# Fitting an antibody to a bacterial helix-turn-helix protein

The surface this antibody Fv covers runs from the end of one helix, through a short loop, into the next helix, and takes in a lysine-bearing stretch further along the chain. It belongs to a bacterial HTH cro/C1-type domain-containing protein. Nobody has measured binding here: every structure and effect comes from a prediction model.

Target: MSFELVVKNGKTFALVPVTEYEDALAEMELHDDLRTFAAAKARLDAGEDEAIPLSIVTRRLSGENPVKIWREYRQITQEQLAQTSGVSRGMIGGIEAGHKQAGVATLKKLATALKCDFGNLA

Starting design: VH: EVQLQQSGPELVQPGASVKISCKTSGYDFTEYSMHWVKQSHGKSLEWIGGIDPDDGSTSYKQSFKDKATLTVDKSSSTAYMELNSLTSEDSAVYYCATALFAYWGQGTLVTVSA VL: DILLTQSPAILSVSPGERVSFSCRASQSVNYYLHWFQQRINGSPRLLIEYATTLASGIPSRFSGSGSGTDFTLTINSVESEDIADYYCQQINSKTLTFGSGTKLEIK

Backbone model:
């Protein structure tokens, strides 16, 4: 494959078909995703992190409350989550049902108690 | 600023009861569970129990189940602990704590004298 | 109830030294282990939550490590204001428990 070259403002450019440019960008994004995946896998293999199951992703995309998703994934009750997070059971219930909003401090306590990253609950 | 202000020291007779208050400010009273802790002079900390301020549900260490009663008053953002049938072994400093022990009251000294 | 055994009962060190406090649980508490400081005539102060997370406003010379049954609190360079009793606490079980404490003295 050869490309036509053009000079503009003292710089040399190659003319590339738009589809080949878009494919190259998609491959660059895939490589970034692979690097991110490799880093996450390394942390998982070392016991520092946990793989996120497709079921969590699917439920999150369907709009379910992330605190509820992770709590049910960990197979614990709202009462058990209240114990290890210090957040009251009433507050947890309100957050999961969408009647209350959690602040950053509360979400951090919940994330740590659920053994997940803060971003998984935001 | 989160604050837990406990009621003042108590000097009481054996067999009496005492009710300690813990008035809170600076946060939503229903957001975190409230816990109570005993510390006898020169000794370690001992968990008594906890209360959910929203519905009043409680849990107790087994040894305190018949000794302590935890309650809340949501309208005044105040938690209470009542200790009954006091003996000299109940002489201690008692603390309230919330947000998983991130915030503590100043302590209430209870002295049970012969 | 989960028994927390702290050792030694007393640590005596010089200013600037590194000191470590041991807490051992009678059964696994995962990472649900917290550390507290209590100065004379003071209320307990949260230092470390969930075994390793530095609590808000706590100096970086404090750190925590461990999981399961064996836990360590470390002060990497002791200062005179660190004279206090230090307690571990587990929140894994329904009944919360505290360790017996370790007293830190400065020579």
């Amino acid at each position: 494959m050869s490309f036509e070259l053009v000079v503009k403002n003292g710089k040399t450019f190659a003319l590339v078909p738009v589809t080949e440019y878009e494919d190259a960008l998609a491959e660059m994004e895939l490589h970034d995703d692979l690097r991110t995946f490799a880093a996450a896998k390394a942390r998982l293999d070392a016991g520092e992190d946990e793989a996120i199951p497709l079921s969590i992703v699917t439920r999150r995309l369907s709009g379910e409350n992330p605190v509820k998703i992770w709590r049910e994934y960990r197979q614990i009750t709202q009462e058990q989550l209240a114990q290890t997070s210090g957040v009251s059971r009433g507050m947890i219930g309100g957050i999961e049902a969408g009647h209350k909003q959690a602040g950053v401090a509360t979400l951090k306590k919940l994330a740590t108690a659920l053994k997940c990253d803060f971003g998984n609950l935001a | 600023e989160v604050q837990l202000q406990q009621s003042g020291p108590e000097l009481v007779q054996p067999g009496a009861s005492v009710k300690i208050s813990c008035k809170t400010s600076g946060y939503d009273f229903t957001e975190y569970s409230m816990h109570w802790v005993k510390q006898s002079h020169g000794k370690s900390l001992e968990w008594i129990g906890g209360i959910d301020p929203d519905d009043g549900s409680t849990s107790y260490k087994q040894s305190f189940k018949d000794k302590a009663t935890l309650t809340v008053d949501k309208s005044s953002s105040t938690a209470y602990m009542e200790l009954n049938s006091l003996t000299s072994e109940d002489s201690a400093v008692y603390y309230c704590a919330t947000a998983l022990f991130a915030y503590w009251g100043q302590g209430t000294l209870v002295t049970v004298s012969a | 109830d989960i028994l927390l055994t702290q050792s030694p009962a007393i640590l005596s060190v010089s200013p600037g030294e590194r000191v470590s406090f041991s807490c051992r649980a009678s059964q696994s508490v995962n990472y649900y282990l917290h550390w507290f400081q209590q100065r004379i005539n003071g209320s307990p102060r949260l230092l470390i939550e969930y075994a390793t997370t530095l609590a808000s406003g706590i100096p970086s010379r404090f750190s925590g490590s461990g999981s399961g049954t064996d836990f360590t609190l470390t002060i990497n360079s002791v200062e005179s204001e660190d004279i206090a009793d230090y307690y571990c606490q587990q929140i894994n079980s329904k009944t919360l428990t505290f360790g017996s404490g370790t007293k830190l003295e400065i020579k």

Numbering is sequential along each chain. Antibody residues are marked VH or VL, and unmarked residues are the target's. Each variant is built on and compared with the current lead, initially the starting design, and its mutations are kept only if it takes over.

## The rim and the Gln83–Ser88 stretch

What happens with VH S57E in CDR-H2 and VL N30W in CDR-L1?

Prediction: Computed affinity is essentially unchanged. VH position 57 makes no lasting contact as serine or glutamate. VL Trp30 lies against Lys115, which the asparagine only grazed, but the added contact brings no evident gain.

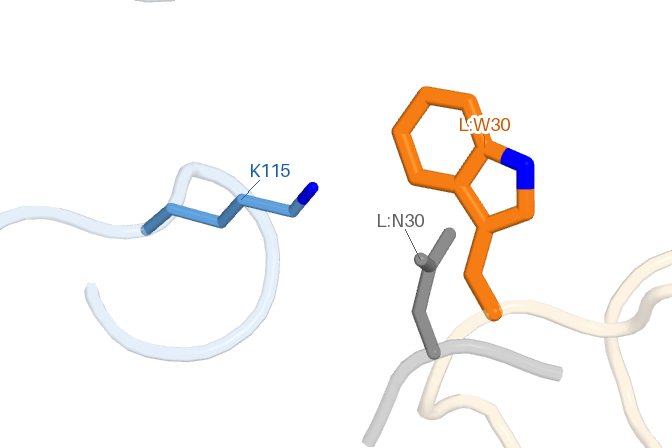
VL N30W beside Lys115, with the old side chain gray, the new one orange and target residues blue. Dashes in these pictures mark polar contacts in a single prediction; the description keeps to bonds found in a majority of the models.

How does the design respond to VH E31V in CDR-H1 and VL I91F in CDR-L3?

Prediction: Predicted affinity rises, and this variant becomes the current lead. VH Val31 keeps the glutamate's backbone hydrogen bond with Ser88 but gives up its bond to Thr106 and, in this model, its packing on Met91. VL Phe91, like isoleucine, rests on Thr84 and bonds to Gln83 through its backbone. Removing a charge beside the nonpolar Met91 may help, as may a broader ring over Thr84, but the effects cannot be separated.

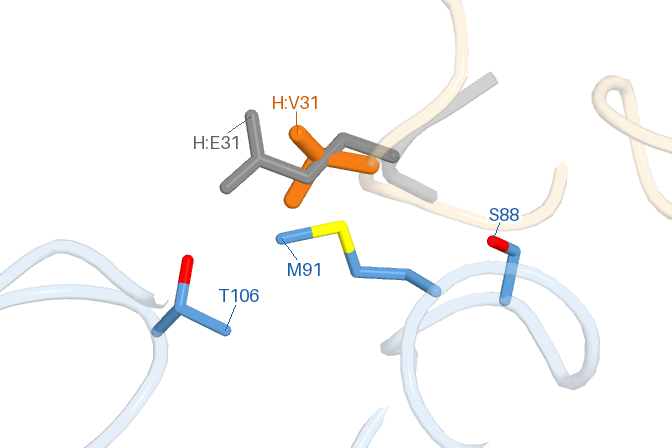
VH E31V with Ser88, Met91 and Thr106.

What follows from VH A102E in CDR-H3 and VL L96Y in CDR-L3?

Prediction: The predicted effect is positive, and both mutations enter the current lead. VH Glu102 forms a salt bridge with Lys109, where alanine had no steady contact. VL Tyr96 packs against Gln83 and hydrogen-bonds to its side chain and backbone, whereas leucine hardly reached it. VL Phe91 loses its bond to Gln83. Either new side chain could account for the gain.

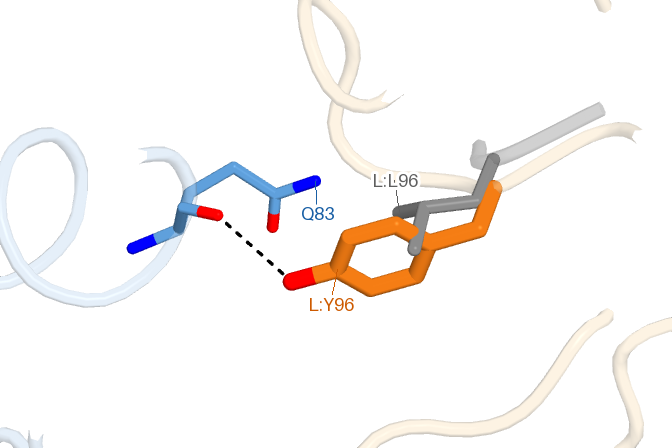
VL L96Y beside Gln83.

What is the effect of VH L100F in CDR-H3 with VL S93A in CDR-L3?

Prediction: The variant scores below the current lead. VH Phe100 extends the leucine's packing on Ser85 and Gly86 to Thr84, and VL Ala93 preserves the backbone bond to Gln83. Elsewhere, VH gains hydrogen bonds while VH Asp54 comes off Gly90 and VL Tyr31 loses its bond to Thr112. The larger ring may shift the fit, though the contacts do not settle the cause.

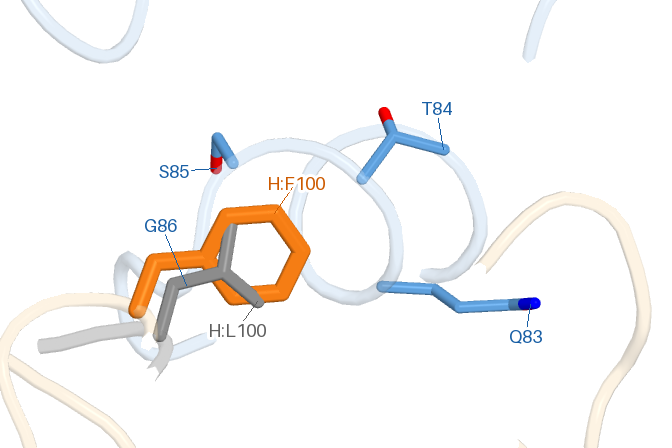
VH L100F with Gln83, Thr84, Ser85 and Gly86.

## The CDR2 and CDR1 loops

Where do VH D52S in CDR-H2 and VL Y50H in CDR-L2 leave the design?

Prediction: Predicted affinity is lower. VH Ser52 lacks the aspartate's bond to the Gly90 backbone and only brushes Ser88. Nearby, VH Asp54 picks up hydrogen bonds to Ser88 and Gly90 but loses its Gly90 packing and a salt bridge with Lys100. VL His50 retains the tyrosine's contacts with Thr84 and Thr112 and adds Ala113, so the disturbed acidic loop is the likelier cause.

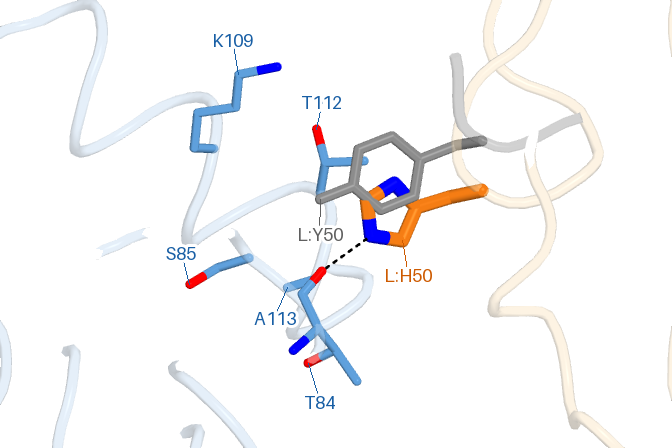
VL Y50H with Thr84, Ser85, Lys109, Thr112 and Ala113.

What do VH T30Y and VH V31Y do side by side in CDR-H1?

Prediction: The pair is predicted to diminish binding sharply. Both positions keep their backbone bonds to Ser88, and VH Tyr31 packs on Met91, as valine does in the current lead. The contacts do not explain the drop; adjacent large rings may be hard to accommodate so close to the target.

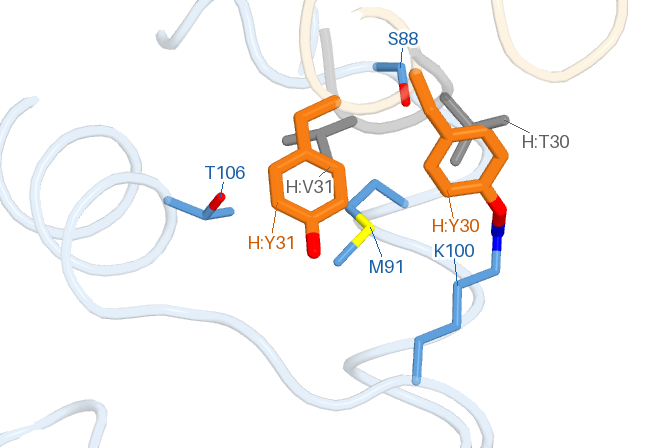
VH V31Y and T30Y with Ser88, Met91, Lys100 and Thr106.

How does a variant with VL Y31N in CDR-L1 and VL T95P in CDR-L3 fare?

Prediction: It scores level with the current lead. VL Asn31 gives up the tyrosine's bond to the Thr112 backbone and most of its contact with Lys115, while VL Pro95 loses a faint touch on Gln83. The bond to Gln83 passes from VL Ser93 to VL Asn92, and VL Lys94 packs on Gln83 and pairs with Glu79. Either the tyrosine matters little or these gains offset its loss.

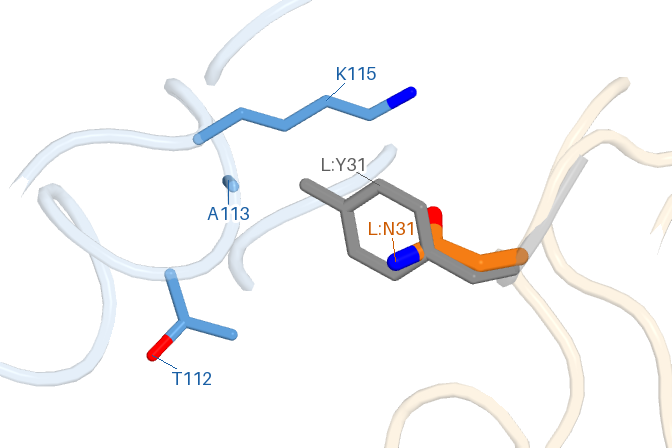
VL Y31N with Thr112, Ala113 and Lys115.

What comes of VH Y32L in CDR-H1 together with VL N30K?

Prediction: Predicted affinity falls steeply. VH Tyr32 packs on Val87 and Lys109, but leucine holds only Lys109, and neighbouring VH Ser33 loses its backbone bond with Gly86. VL Lys30 makes no steady contact, and VL Tyr31 lets go of Thr112. The ring probably helps seat CDR-H1, although a positive charge near Lys115 could also hurt.

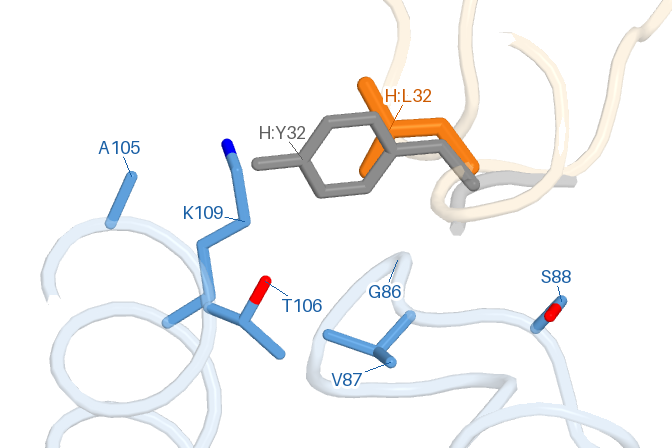
VH Y32L with Gly86, Val87, Ser88, Ala105, Thr106 and Lys109.

## CDR-H1 and the CDR3 loops

What results from VH T30Q and, in CDR-L3, VL K94S?

Prediction: The predicted effect is neutral. VH Gln30 bonds to Ser88 through its backbone, as threonine does, and VL Ser94 skims Gln83 much like lysine. Neither original side chain seems essential.

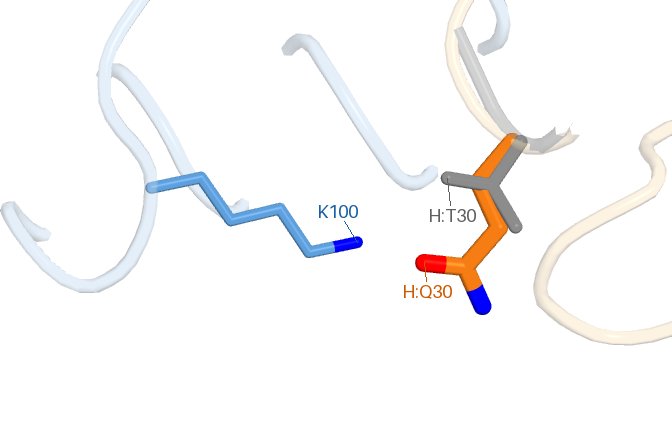
VH T30Q shown with Lys100.

How does predicted affinity respond to VL N30S and VL Y96L?

Prediction: It stays about the same. VL Ser30 is as marginal against Lys115 as asparagine. Restoring leucine at VL position 96 removes the tyrosine's bonds and packing with Gln83, while VH Asp52 gains a bond to the Arg89 backbone. Unless something compensates, VL Tyr96 contributes less than its contacts suggest.

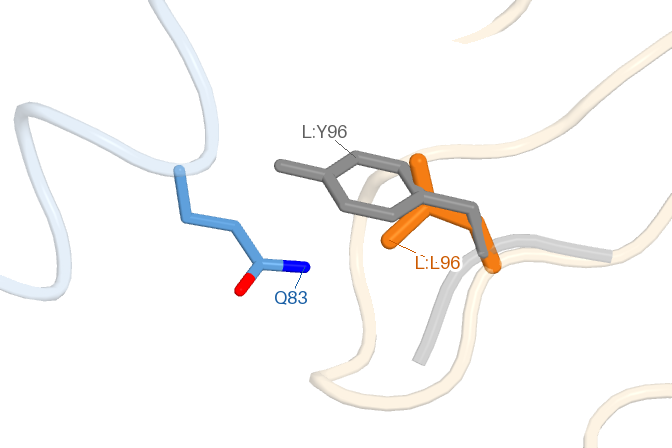
VL Y96L beside Gln83.

What happens when CDR-H1 takes VH T30S and VH S33Y?

Prediction: The predicted effect is negative. VH Tyr33 keeps the backbone bond with Gly86, spreads over Ala82 and Gly86 through Ser88, and bonds to the Arg89 backbone. However, VH Ser30 loses the threonine's bond to Ser88, VH Asp54 leaves Gly90, and VL Tyr96 loses its bond to the Gln83 backbone. Despite its extra contacts, the ring may push its neighbours out of place.

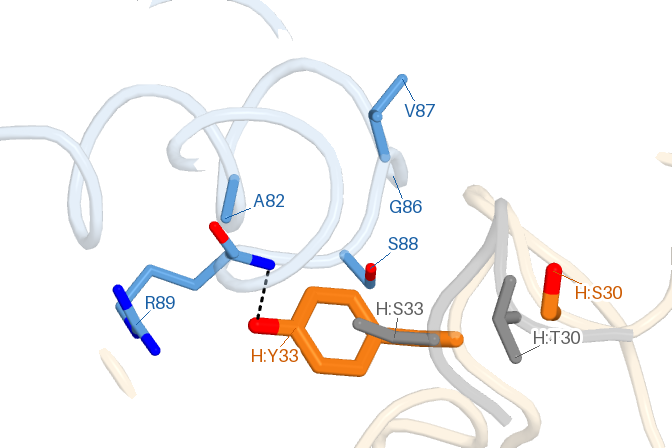
VH S33Y and T30S with Ala82, Gly86, Val87, Ser88 and Arg89.

What does VH Y32L do when paired with VH L100I?

Prediction: Predicted affinity is lower than the current lead's. VH Leu32 again misses Val87, while VH Ile100 adds Thr84 to the packing on Ser85 and Gly86. Both variants with VH Leu32 lose ground, which implicates the missing ring, though isoleucine may share the blame.

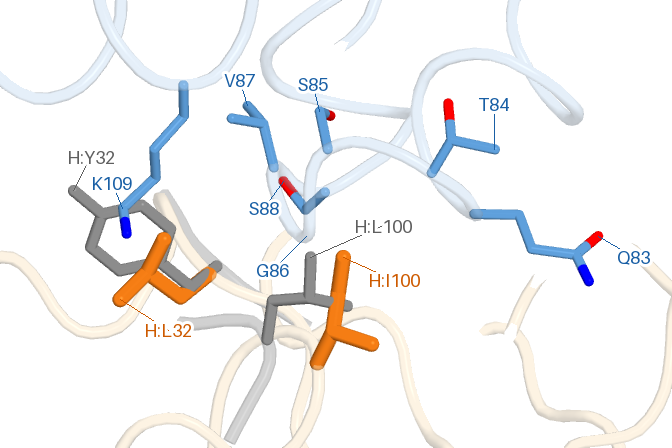
VH Y32L and L100I with Gln83 through Ser88 and Lys109.

## Around Lys109 and Gln83

What is the outcome of VH E102L with VL Y50D?

Prediction: The variant scores far below the current lead. VH Leu102 cannot form the salt bridge with Lys109 and finds no other steady partner. VL Asp50 still touches Thr112 but lacks the tyrosine's bond to the Thr84 backbone, which histidine preserved. Both losses plausibly contribute.

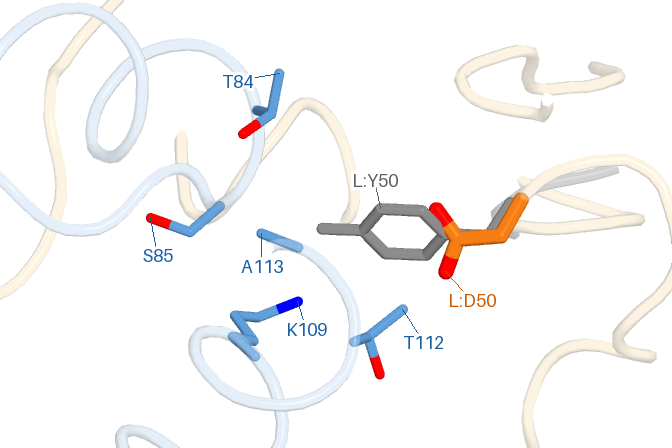
VL Y50D with Thr84, Ser85, Lys109, Thr112 and Ala113.

How do VH E102K and VL Y96D affect the design?

Prediction: They are predicted to diminish binding greatly. VH Lys102 abolishes the salt bridge and brings a like charge toward Lys109. VL Asp96 hydrogen-bonds to Gln83 but loses the tyrosine's packing and its bond to that residue's backbone. Since leucine is tolerated there, the charge reversal is the stronger suspect, though an aspartate in the interface may carry its own cost.

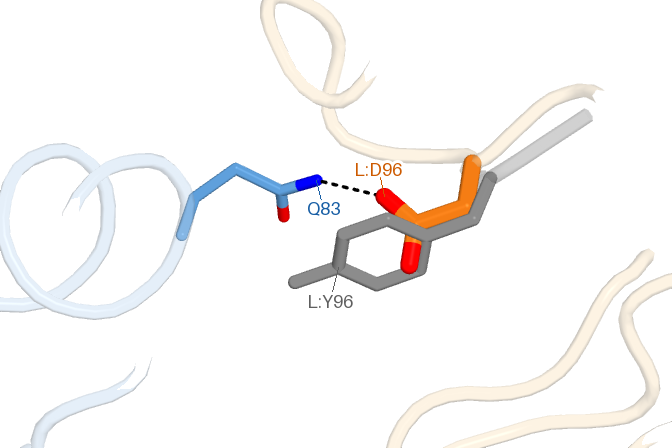
VL Y96D beside Gln83.

What about VL Y96L combined with VL N30W?

Prediction: There is no appreciable shift in predicted affinity. VL Trp30 makes no lasting contact this time, and VL Leu96 barely reaches Gln83, to which VL Phe91 regains its backbone bond. Tolerating leucine again suggests that VH Glu102 supplied most of the gain when it arrived with VL Tyr96.

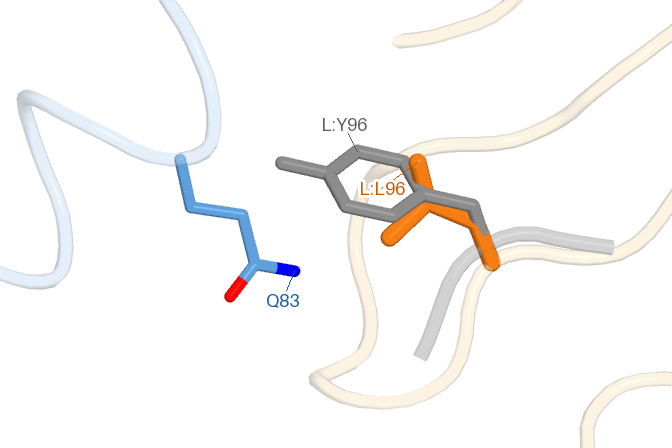
VL Y96L shown with Gln83.

## The CDR1 loops of VH and VL

What follows from VH S33T and VL N30S?

Prediction: Predicted affinity is higher, making this the current lead. VH Thr33 keeps the serine's backbone bond with Gly86, and VL Ser30, like asparagine, just grazes Lys115. The contacts offer no explanation. Threonine's extra methyl might steady the loop, but neither mutation is tested alone.

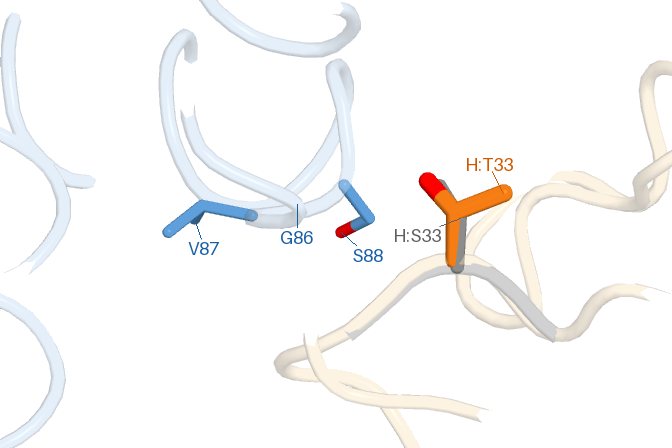
VH S33T with Gly86, Val87 and Ser88.

How does CDR-L1 fare with VL Y31N and VL Y32H?

Prediction: The pair is predicted to boost binding and is carried forward. VL Asn31 drops the bond to Thr112 and only brushes Lys115. VL His32 stays on Thr84 but loses the tyrosine's bond to the Ala113 backbone. Meanwhile, VL Asn92 gains a backbone bond to Gln83. Smaller side chains may let VL settle more comfortably, although that same bond appeared with VL Y31N and T95P without an overall gain.

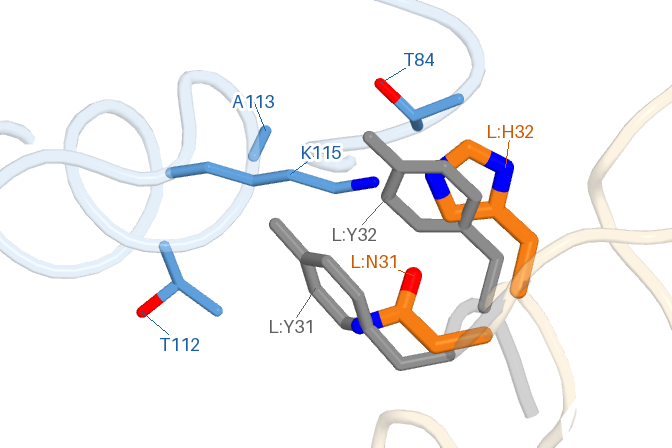
VL Y32H and Y31N with Thr84, Thr112, Ala113 and Lys115.

## What the target asks of a binder

This last variant is the best overall, with a confidently modelled interface and predicted affinity far above the start. It carries VH E31V, S33T and A102E, and VL N30S, Y31N, Y32H, I91F and L96Y.

Final design: VH: EVQLQQSGPELVQPGASVKISCKTSGYDFTVYTMHWVKQSHGKSLEWIGGIDPDDGSTSYKQSFKDKATLTVDKSSSTAYMELNSLTSEDSAVYYCATALFEYWGQGTLVTVSA VL: DILLTQSPAILSVSPGERVSFSCRASQSVSNHLHWFQQRINGSPRLLIEYATTLASGIPSRFSGSGSGTDFTLTINSVESEDIADYYCQQFNSKTYTFGSGTKLEIK

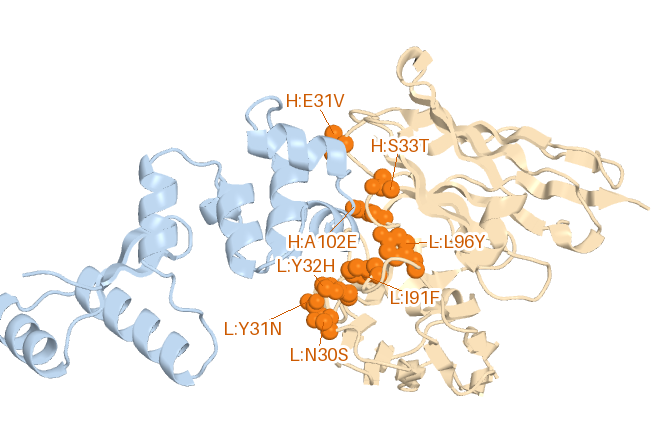
The final complex, with the target pale blue, the binder pale orange and side chains that differ from the start as orange spheres.

The predictions favor a CDR-H1 whose backbone bonds to Gly86 and Ser88, with compact side chains such as VH Val31 and VH Thr33 flanking the ring of VH Tyr32 on Val87 and Lys109. They favor acidic partners for the target's basic residues: VH Glu102 for Lys109, and VH Asp52, Asp54 and Asp55 around Arg89, Gly90 and Lys100. VH Leu100 suits Ser85 and Gly86, while the rings of VL His32, Tyr50 and Phe91 gather around Thr84. VL position 96 accepts tyrosine or leucine beside Gln83, and the rim near Lys115 appears to need no large side chain.

Because mutations come in pairs, individual effects remain inferences. The predictions discourage adding bulky rings to CDR-H1 or VH position 100, replacing VH Tyr32 with leucine, removing the acid at VH position 52 or 102, and placing aspartate at VL position 50 or 96. Here they favor matched charge and a comfortable fit over simply adding contacts.